# Design review: a nanobody against an Acinetobacter N-acetyltransferase

Target sequence: MLDQKNAQLRLLGHDDLEMVLQWRNHDDIRKWMDNSDIITLSDHFAWFERNKNRTDRLFYIFEYQQQPQGYISFVMIPNSTAYEWGFYIKPDAEKGMGQLLGNIALNHAFNKLGLEKGFGQVLSFN

Starting nanobody (VHH): QVQLQESGGGLVQPGGSLRLSCAASGTSELSFLLGWYRQAPGKERELVASIMGDSFTAYAESVEGRFTISRDNVKNTLYLQMNSLKPEDTAMYYCRDFMTQSWGQGTQVTVSS

Co-folded model of the target and the binder:
């Protein structure tokens, strides 16, 4: 049984980018993205460089027992104070990991983030 | 409108400690998602630490294990405890409320021998 006490967040760093790209390009995750094309490593690094110091977005790695398991984003909607949020779990994560991440991010965030219907990201729940 | 005021900066020697505070006014409670940024001369502002809800904290790799973000919901105050300070931590430190898009005016931290 997964225990929330073993869950941690950390900021997305440069050394995470290859791992996250492998998750993002996996068929089970990619098919749910607005852009479902394969993303190249060079484009992913360029994206990170353009975004890492932006103050209208946040990117996290979700860990369980110090092992990376997923990714979380909050991106401010243009011309708004509301955020689009999304998260996904690595393709071969233990069953229930997506539910655990969703409980952490969604149950505490919905009332404060101003999310609109239809802006959530679809995650693979294994 | 939420107003944020930082305090606690100063001059400190390498290896020293400081505790920054960010008092929120114009609200009855702190927002769900808060953070600390820093900006060194000639550099872009960078996120140092964030706190989601009461206890889900995250840190930049450069400060992991040395800095601790926390919040006091009774005092409506966000904290950054900074230990084992290094010269590269020298910067203006800013409190950020992501939900209201509010910034404090900043507090200077200078780590110098």
């Amino acid at each position: 049984m997964l225990d929330q006490k073993n869950a941690q967040l950390r900021l997305l760093g440069h050394d995470d980018l290859e791992m996250v790209l492998q998750w993002r390009n996996h068929d089970d995750i990619r098919k749910w993205m607005d852009n479902s094309d394969i993303i190249t490593l060079s484009d992913h690094f360029a994206w990170f460089e353009r975004n890492k110091n932006r103050t209208d977005r946040l990117f996290y790695i979700f860990e369980y027992q110090q092992q990376p398991q997923g990714y979380i984003s909050f991106v401010m909607i243009p011309n708004s104070t509301a955020y689009e949020w999304g998260f996904y779990i690595k393709p071969d994560a233990e069953k229930g990991m997506g539910q655990l991440l969703g409980n952490i991010a969604l149950n505490h965030a919905f009332n404060k983030l101003g999310l609109e219907k239809g802006f959530g990201q679809v995650l693979s729940f294994n | 409108q939420v107003q944020l005021q930082e305090s606690g900066g100063g001059l400190v020697q390498p290896g020293g400690s400081l505790r920054l505070s960010c008092a929120a006014s114009g609200t009855s409670e702190l927002s769900f998602l808060l953070g600390w940024y820093r900006q060194a001369p000639g550099k872009e502002r960078e996120l140092v630490a964030s706190i989601m809800g009461d206890s889900f904290t995250a840190y930049a790799e450069s400060v992991e294990g040395r800095f601790t973000i926390s919040r006091d919901n009774v005092k409506n105050t966000l904290y950054l405890q900074m230990n084992s300070l290094k010269p590269e931590d020298t910067a203006m430190y800013y409190c950020r409320d992501f939900m209201t898009q509010s910034w404090g005016q900043g507090t200077q931290v200078t780590v110098s021998s």

The target is UDP-4-amino-4,6-dideoxy-N-acetyl-beta-L-altrosamine N-acetyltransferase from Acinetobacter baumannii. The site spans strands carrying Leu9, Leu11, Leu58, Tyr60, Phe74 and Tyr83, a loop from Asn53 to Asp56, and a helical stretch from Ile104 to Leu113. All three nanobody CDRs and part of the framework meet it.

The structures here are models, so every effect on binding is a prediction. Numbering is sequential along each chain, not an antibody scheme. Each candidate mutates the reference, meaning the best nanobody so far, initially the starting sequence.

## CDR2 and the adjoining loops

The first candidate, Tyr59Ile with Met99Leu, underperforms the reference in silico. Position 59 in CDR2 only grazes target Leu11 with either side chain. In CDR3, Met99 brushes target Thr81, whereas leucine packs against target Leu113. That added hydrophobic contact leaves the decline unexplained.

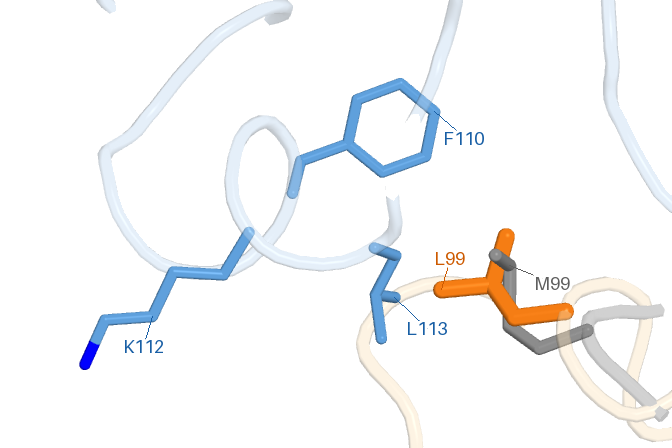
Met99Leu near target Phe110, Lys112 and Leu113, with the old side chain gray, the new one orange and target residues blue. Here and below, any dashes link polar atoms that lie close in one sampled model; the discussion ignores those that don't recur across predictions.

Ser50Thr with Met52Leu, both in CDR2, outperforms the reference in silico. Threonine keeps serine's hydrogen bond to target Tyr60 and adds packing on target Leu58, plausibly through its extra methyl group. Leu52 retains methionine's contacts with target Leu9 and Phe74 but leaves Tyr60. In the framework, Tyr37 gains a hydrogen bond to the backbone of target Arg54, and the Leu47 backbone replaces Glu44 in bonding to target Asn53. Both mutations enter the reference.

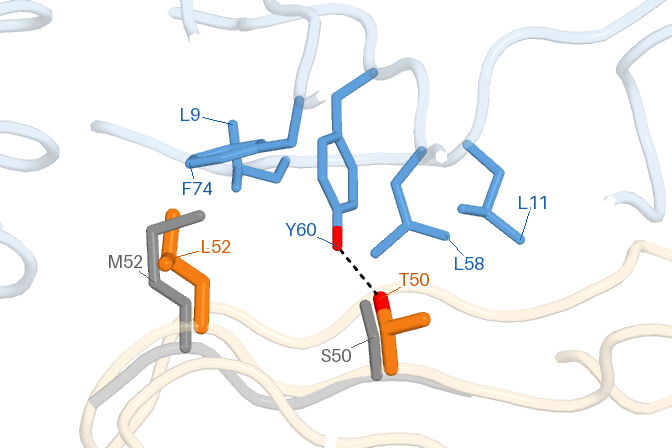
Met52Leu and Ser50Thr with target Leu9, Leu11, Leu58, Tyr60 and Phe74.

Combining Thr50Arg and Gly53Asn gives a candidate that underperforms by a wide margin in silico. The model cannot place it reliably. Thr50 fits against target Leu58 and Tyr60, where a long, charged arginine may lack room. Gly53 only skims target His108, but replacing glycine could also strain CDR2.

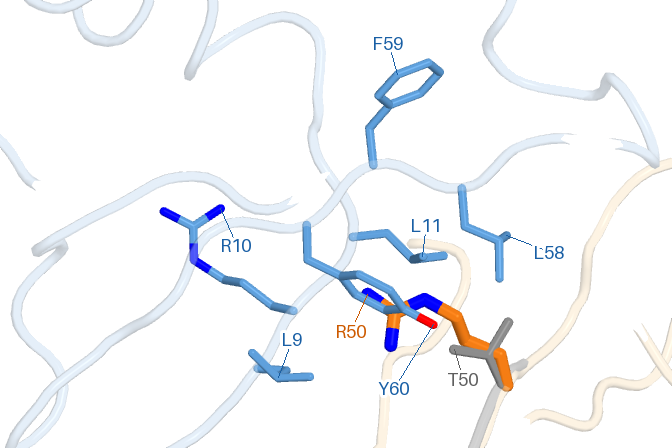
Thr50Arg laid onto the reference pose, near target Leu11, Leu58 and Tyr60.

With Leu52Ala and Thr57Leu, the nanobody underperforms heavily in silico. Alanine gives up leucine's packing on target Leu9 and Phe74 and meets target Phe110 instead, while position 57 stays at the fringe of target Leu9. Nanobody Leu33 and Phe56 also shed contacts, suggesting that a small residue at 52 leaves this hydrophobic patch underfilled.

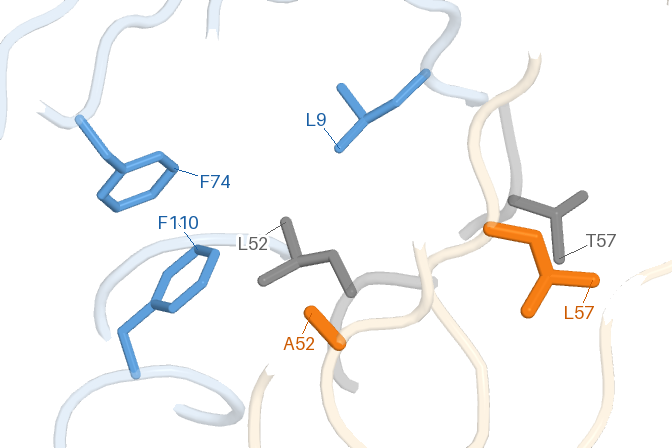
Leu52Ala and Thr57Leu with target Leu9, Phe74 and Phe110.

## The hydrophobic face and its borders

Leu33Tyr plus Phe56Ser underperforms severely in silico, and no dependable pose emerges. In the reference, Leu33 of CDR1 rests on target Leu58 and Phe74, and Phe56 of CDR2 covers target Gln4, Ala7, Leu9 and Ile104. Tyrosine may crowd the first patch while serine uncovers the second.

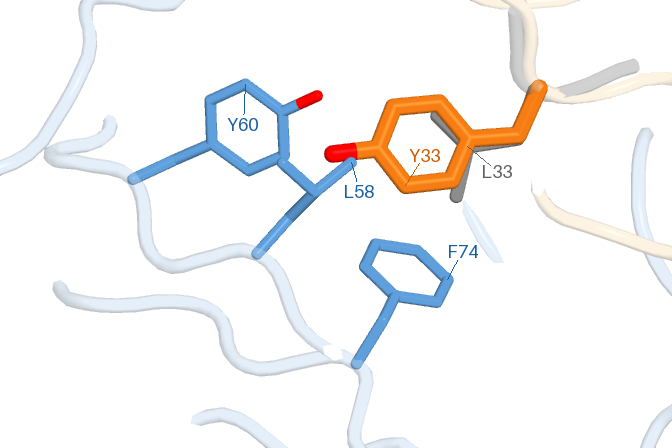
Leu33Tyr laid onto the reference pose, beside target Leu58, Tyr60 and Phe74.

The candidate carrying Thr57Leu and Met99Tyr underperforms in silico. Leucine at 57 again scarcely reaches target Leu9. Met99 packs on target Tyr83 and Leu113 in this reference, but tyrosine keeps only Leu113, perhaps because a rigid ring adapts less readily than methionine.

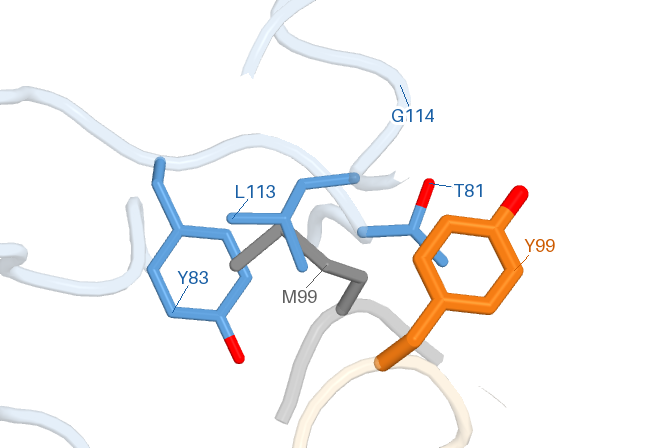
Met99Tyr with target Thr81, Tyr83 and Leu113.

Thr50Ser together with Phe98Tyr underperforms the reference in silico. Serine still bonds to target Tyr60 but no longer packs on target Leu58. In CDR3, Tyr98 keeps the Leu58 contact and the backbone hydrogen bond to target Tyr83, yet loses target Thr55. The framework bonds to target Asn53 and Arg54 also disappear. These losses fit a useful role for threonine's methyl, though the added hydroxyl at 98 could be responsible.

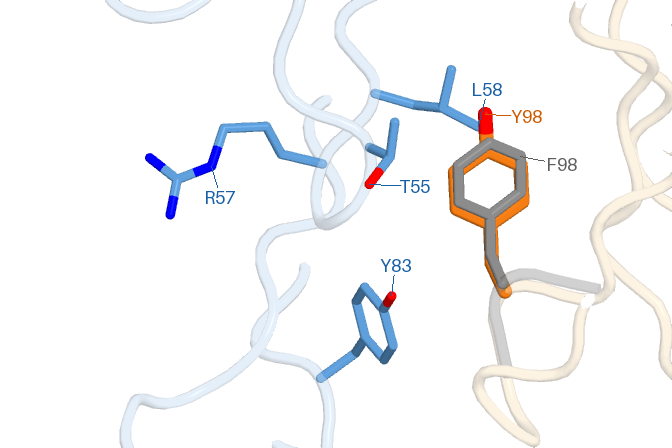
Phe98Tyr with target Thr55, Leu58 and Tyr83.

When Phe32Leu accompanies Phe56Ser, the design underperforms in silico. Phe32 in CDR1 lies along target His108, Ala109, Lys112 and Leu113, whereas leucine reaches only Lys112 and Leu113. Ser56 has no lasting contact where phenylalanine covered target Leu9 and Ile104. Reduced nonpolar burial is a likely cause.

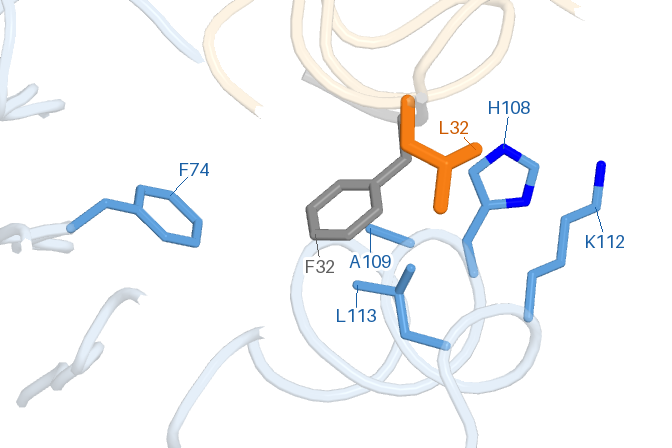
Phe32Leu beside target His108, Ala109, Lys112 and Leu113.

Phe32Tyr paired with Tyr59Ile underperforms sharply in silico. Its pose is too uncertain to yield contacts. The new hydroxyl at 32 may be hard to accommodate against the target helix. Tyr59 hardly meets target Leu11, but isoleucine there has now appeared in two weaker candidates and may share the responsibility.

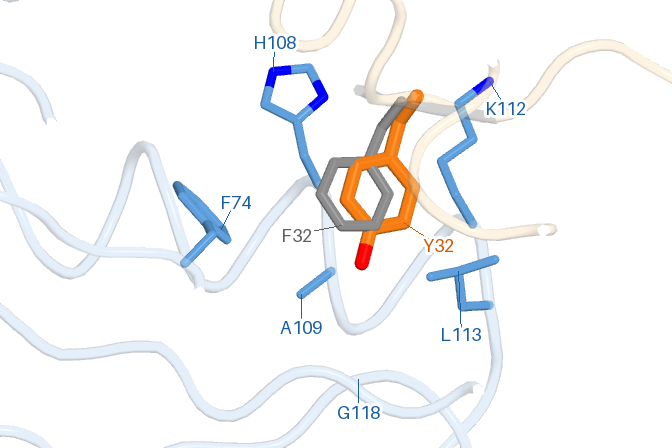
Phe32Tyr laid onto the reference pose, near target His108, Ala109, Lys112 and Leu113.

Gly53Ile and Phe98Asn together underperform by a large margin in silico. Position 53 merely trades a glancing contact with target His108 for one with Ile104. Asn98 preserves the backbone bond to target Tyr83 but loses the ring's packing on target Thr55 and Leu58, and the framework bonds to target Asn53 and Arg54 vanish. The backbone bond alone seems insufficient at 98.

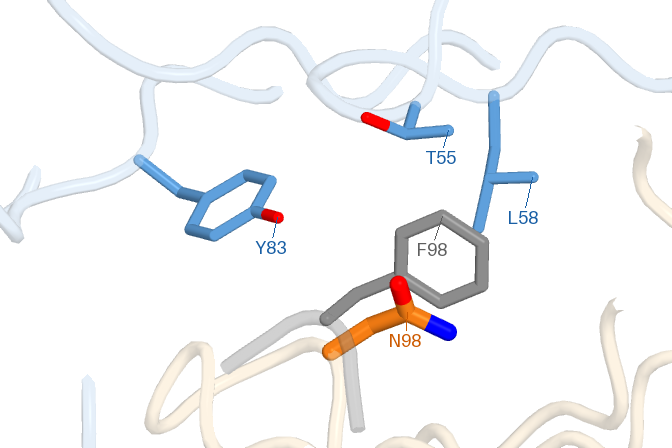
Phe98Asn with target Thr55, Leu58 and Tyr83.

Next comes Thr50Ile with Gln101Ser, which greatly underperforms in silico and has no trustworthy placement. Isoleucine lacks the hydroxyl that bonds to target Tyr60, and serine is probably too short to replace the packing of CDR3's Gln101 on target Met76. Either loss could matter.

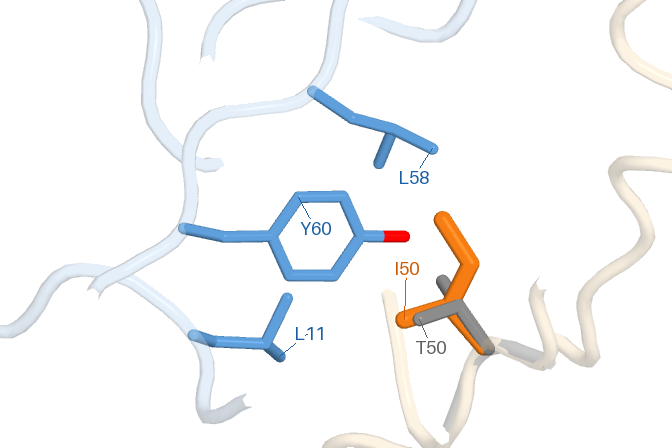
Thr50Ile laid onto the reference pose, beside target Leu11, Leu58 and Tyr60.

A candidate with Phe32Gln and Phe56Asn underperforms drastically in silico. Both packed rings give way to amides that make only faint contact, Gln32 with target His108 and Ala109, and Asn56 with target Ile104 and His108. Polar groups are costly to strip of water, so they probably suit these surfaces poorly.

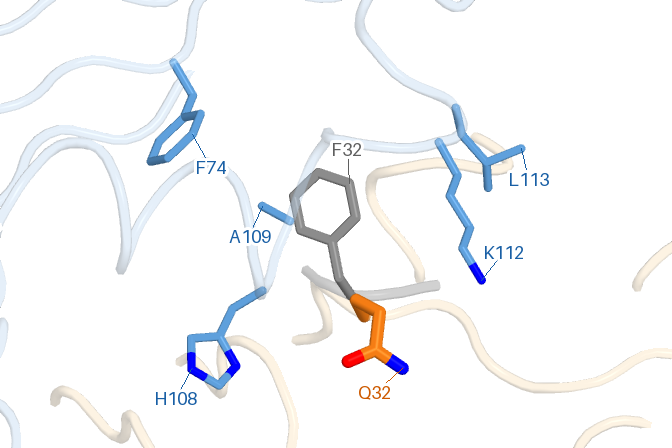
Phe32Gln with target His108, Ala109, Lys112 and Leu113.

## The helix edge and CDR3

Ser31Asp with Tyr59Asn roughly matches the reference in silico and is not carried forward. Ser31 in CDR1 has no stable partner, and aspartate only brushes target Lys112 despite their opposite charges. Asn59, like tyrosine, grazes target Leu11. Both side chains appear peripheral, and 59 does not seem to need a ring.

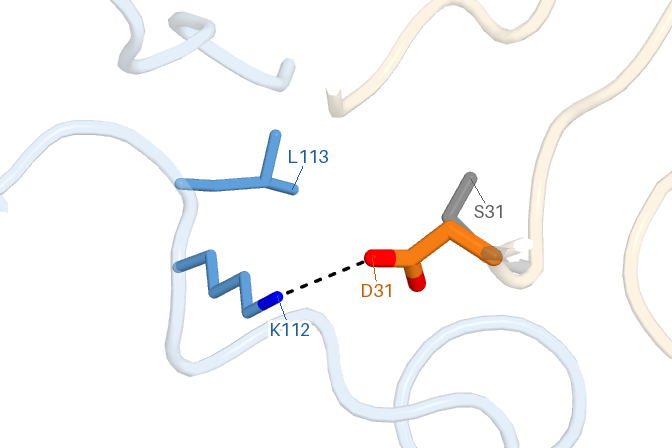
Ser31Asp near target Lys112 and Leu113.

Phe56Leu combined with Arg96Phe outperforms the reference by a wide margin in silico. Leu56 keeps target Leu9 and Ile104, releases Gln4 and Ala7, and adds His108. In CDR3, Phe96 packs on target Thr55 as arginine did but cannot bond to its backbone, which nanobody Gln101 now does. Nanobody Tyr59 gains a backbone-to-backbone hydrogen bond with target Leu11, while Phe32 leaves target His108 and Ala109. The interface seems to settle differently, perhaps helped by removing a charge. Neither mutation can be credited alone, and both join the reference.

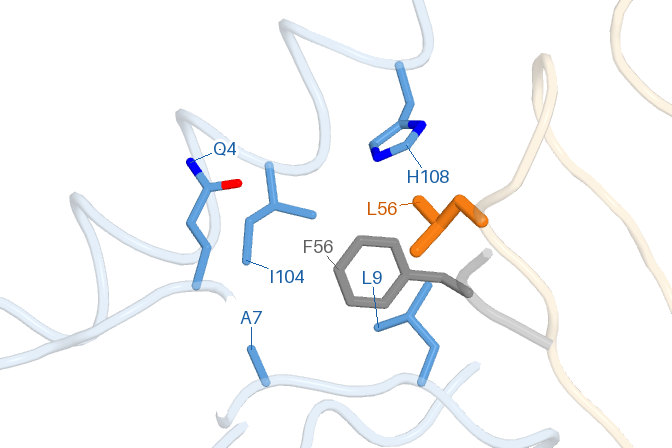
Phe56Leu with target Gln4, Ala7, Leu9, Ile104 and His108.

Against this reference, Phe32Tyr with Phe98Asp underperforms steeply in silico. Phe32 packs on target Leu113 and Leu115, but tyrosine finds no consistent contact. Asp98 loses the ring's packing on target Thr55, Leu58 and Tyr83 along with the backbone bond to Tyr83, and nanobody Gln101 loses its own bond to that tyrosine. A carboxylate is probably ill suited to this largely nonpolar patch.

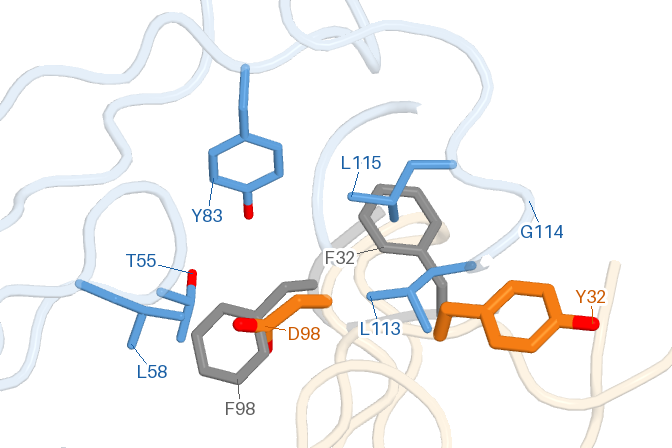
Phe98Asp and Phe32Tyr with target Thr55, Leu58, Tyr83, Leu113 and Leu115.

The pairing of Leu56Phe and Gln101Gly underperforms in silico. Phenylalanine meets the same target residues as leucine: Leu9, Ile104 and His108. Glycine, however, forfeits glutamine's hydrogen bonds to target Thr55 and Tyr83 and its packing on Thr55 and Met76. That makes position 101 the likelier cause, although it is not tested alone.

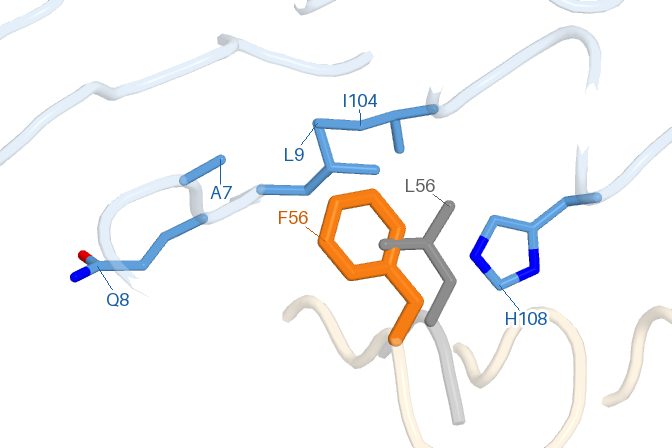
Leu56Phe with target Leu9, Ile104 and His108.

## What the target wants

The best design carries Ser50Thr, Met52Leu, Phe56Leu and Arg96Phe. It far outperforms the starting nanobody in silico, and its interface is modeled with confidence.

Final sequence: QVQLQESGGGLVQPGGSLRLSCAASGTSELSFLLGWYRQAPGKERELVATILGDSLTAYAESVEGRFTISRDNVKNTLYLQMNSLKPEDTAMYYCFDFMTQSWGQGTQVTVSS

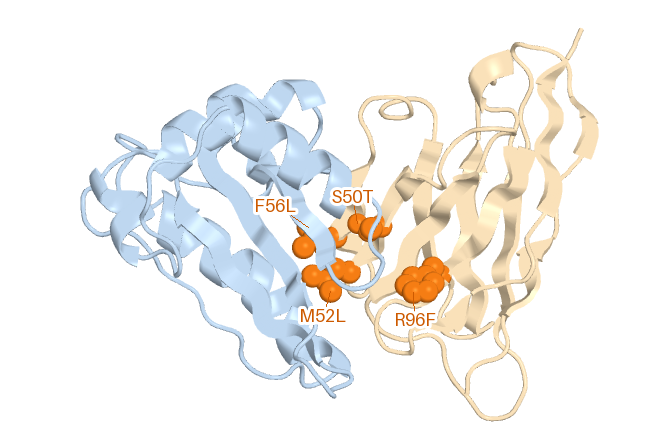
The final complex, with the target pale blue, the nanobody pale orange and side chains that differ from the start shown as orange spheres.

The predictions favor a mostly hydrophobic nanobody face with well-placed hydrogen bonds. In CDR2, they favor threonine at 50, which combines packing on target Leu58 with a bond to Tyr60, and leucines at 52 and 56 over target Phe74, Leu9, Ile104 and His108. In CDR1, they favor Phe32 against target Leu113 and Leu115, and Leu33 against Leu58 and Tyr83.

In CDR3, the preferred set is Phe96 on target Thr55, Phe98 across Thr55, Leu58 and Tyr83, a flexible Met99 on Tyr83, and Gln101 bonding to Thr55 and Tyr83. Framework Tyr37, Arg45, Leu47 and Trp103 hold the target loop from Asn53 to Thr55.

Because mutations come in pairs, individual preferences remain inferences. The models argue against polar or charged replacements at nanobody positions 32, 56 and 98, including tyrosine at 32 and 98. They also disfavor arginine or isoleucine at 50, larger residues in place of Gly53, and shortened side chains at 52 and 101.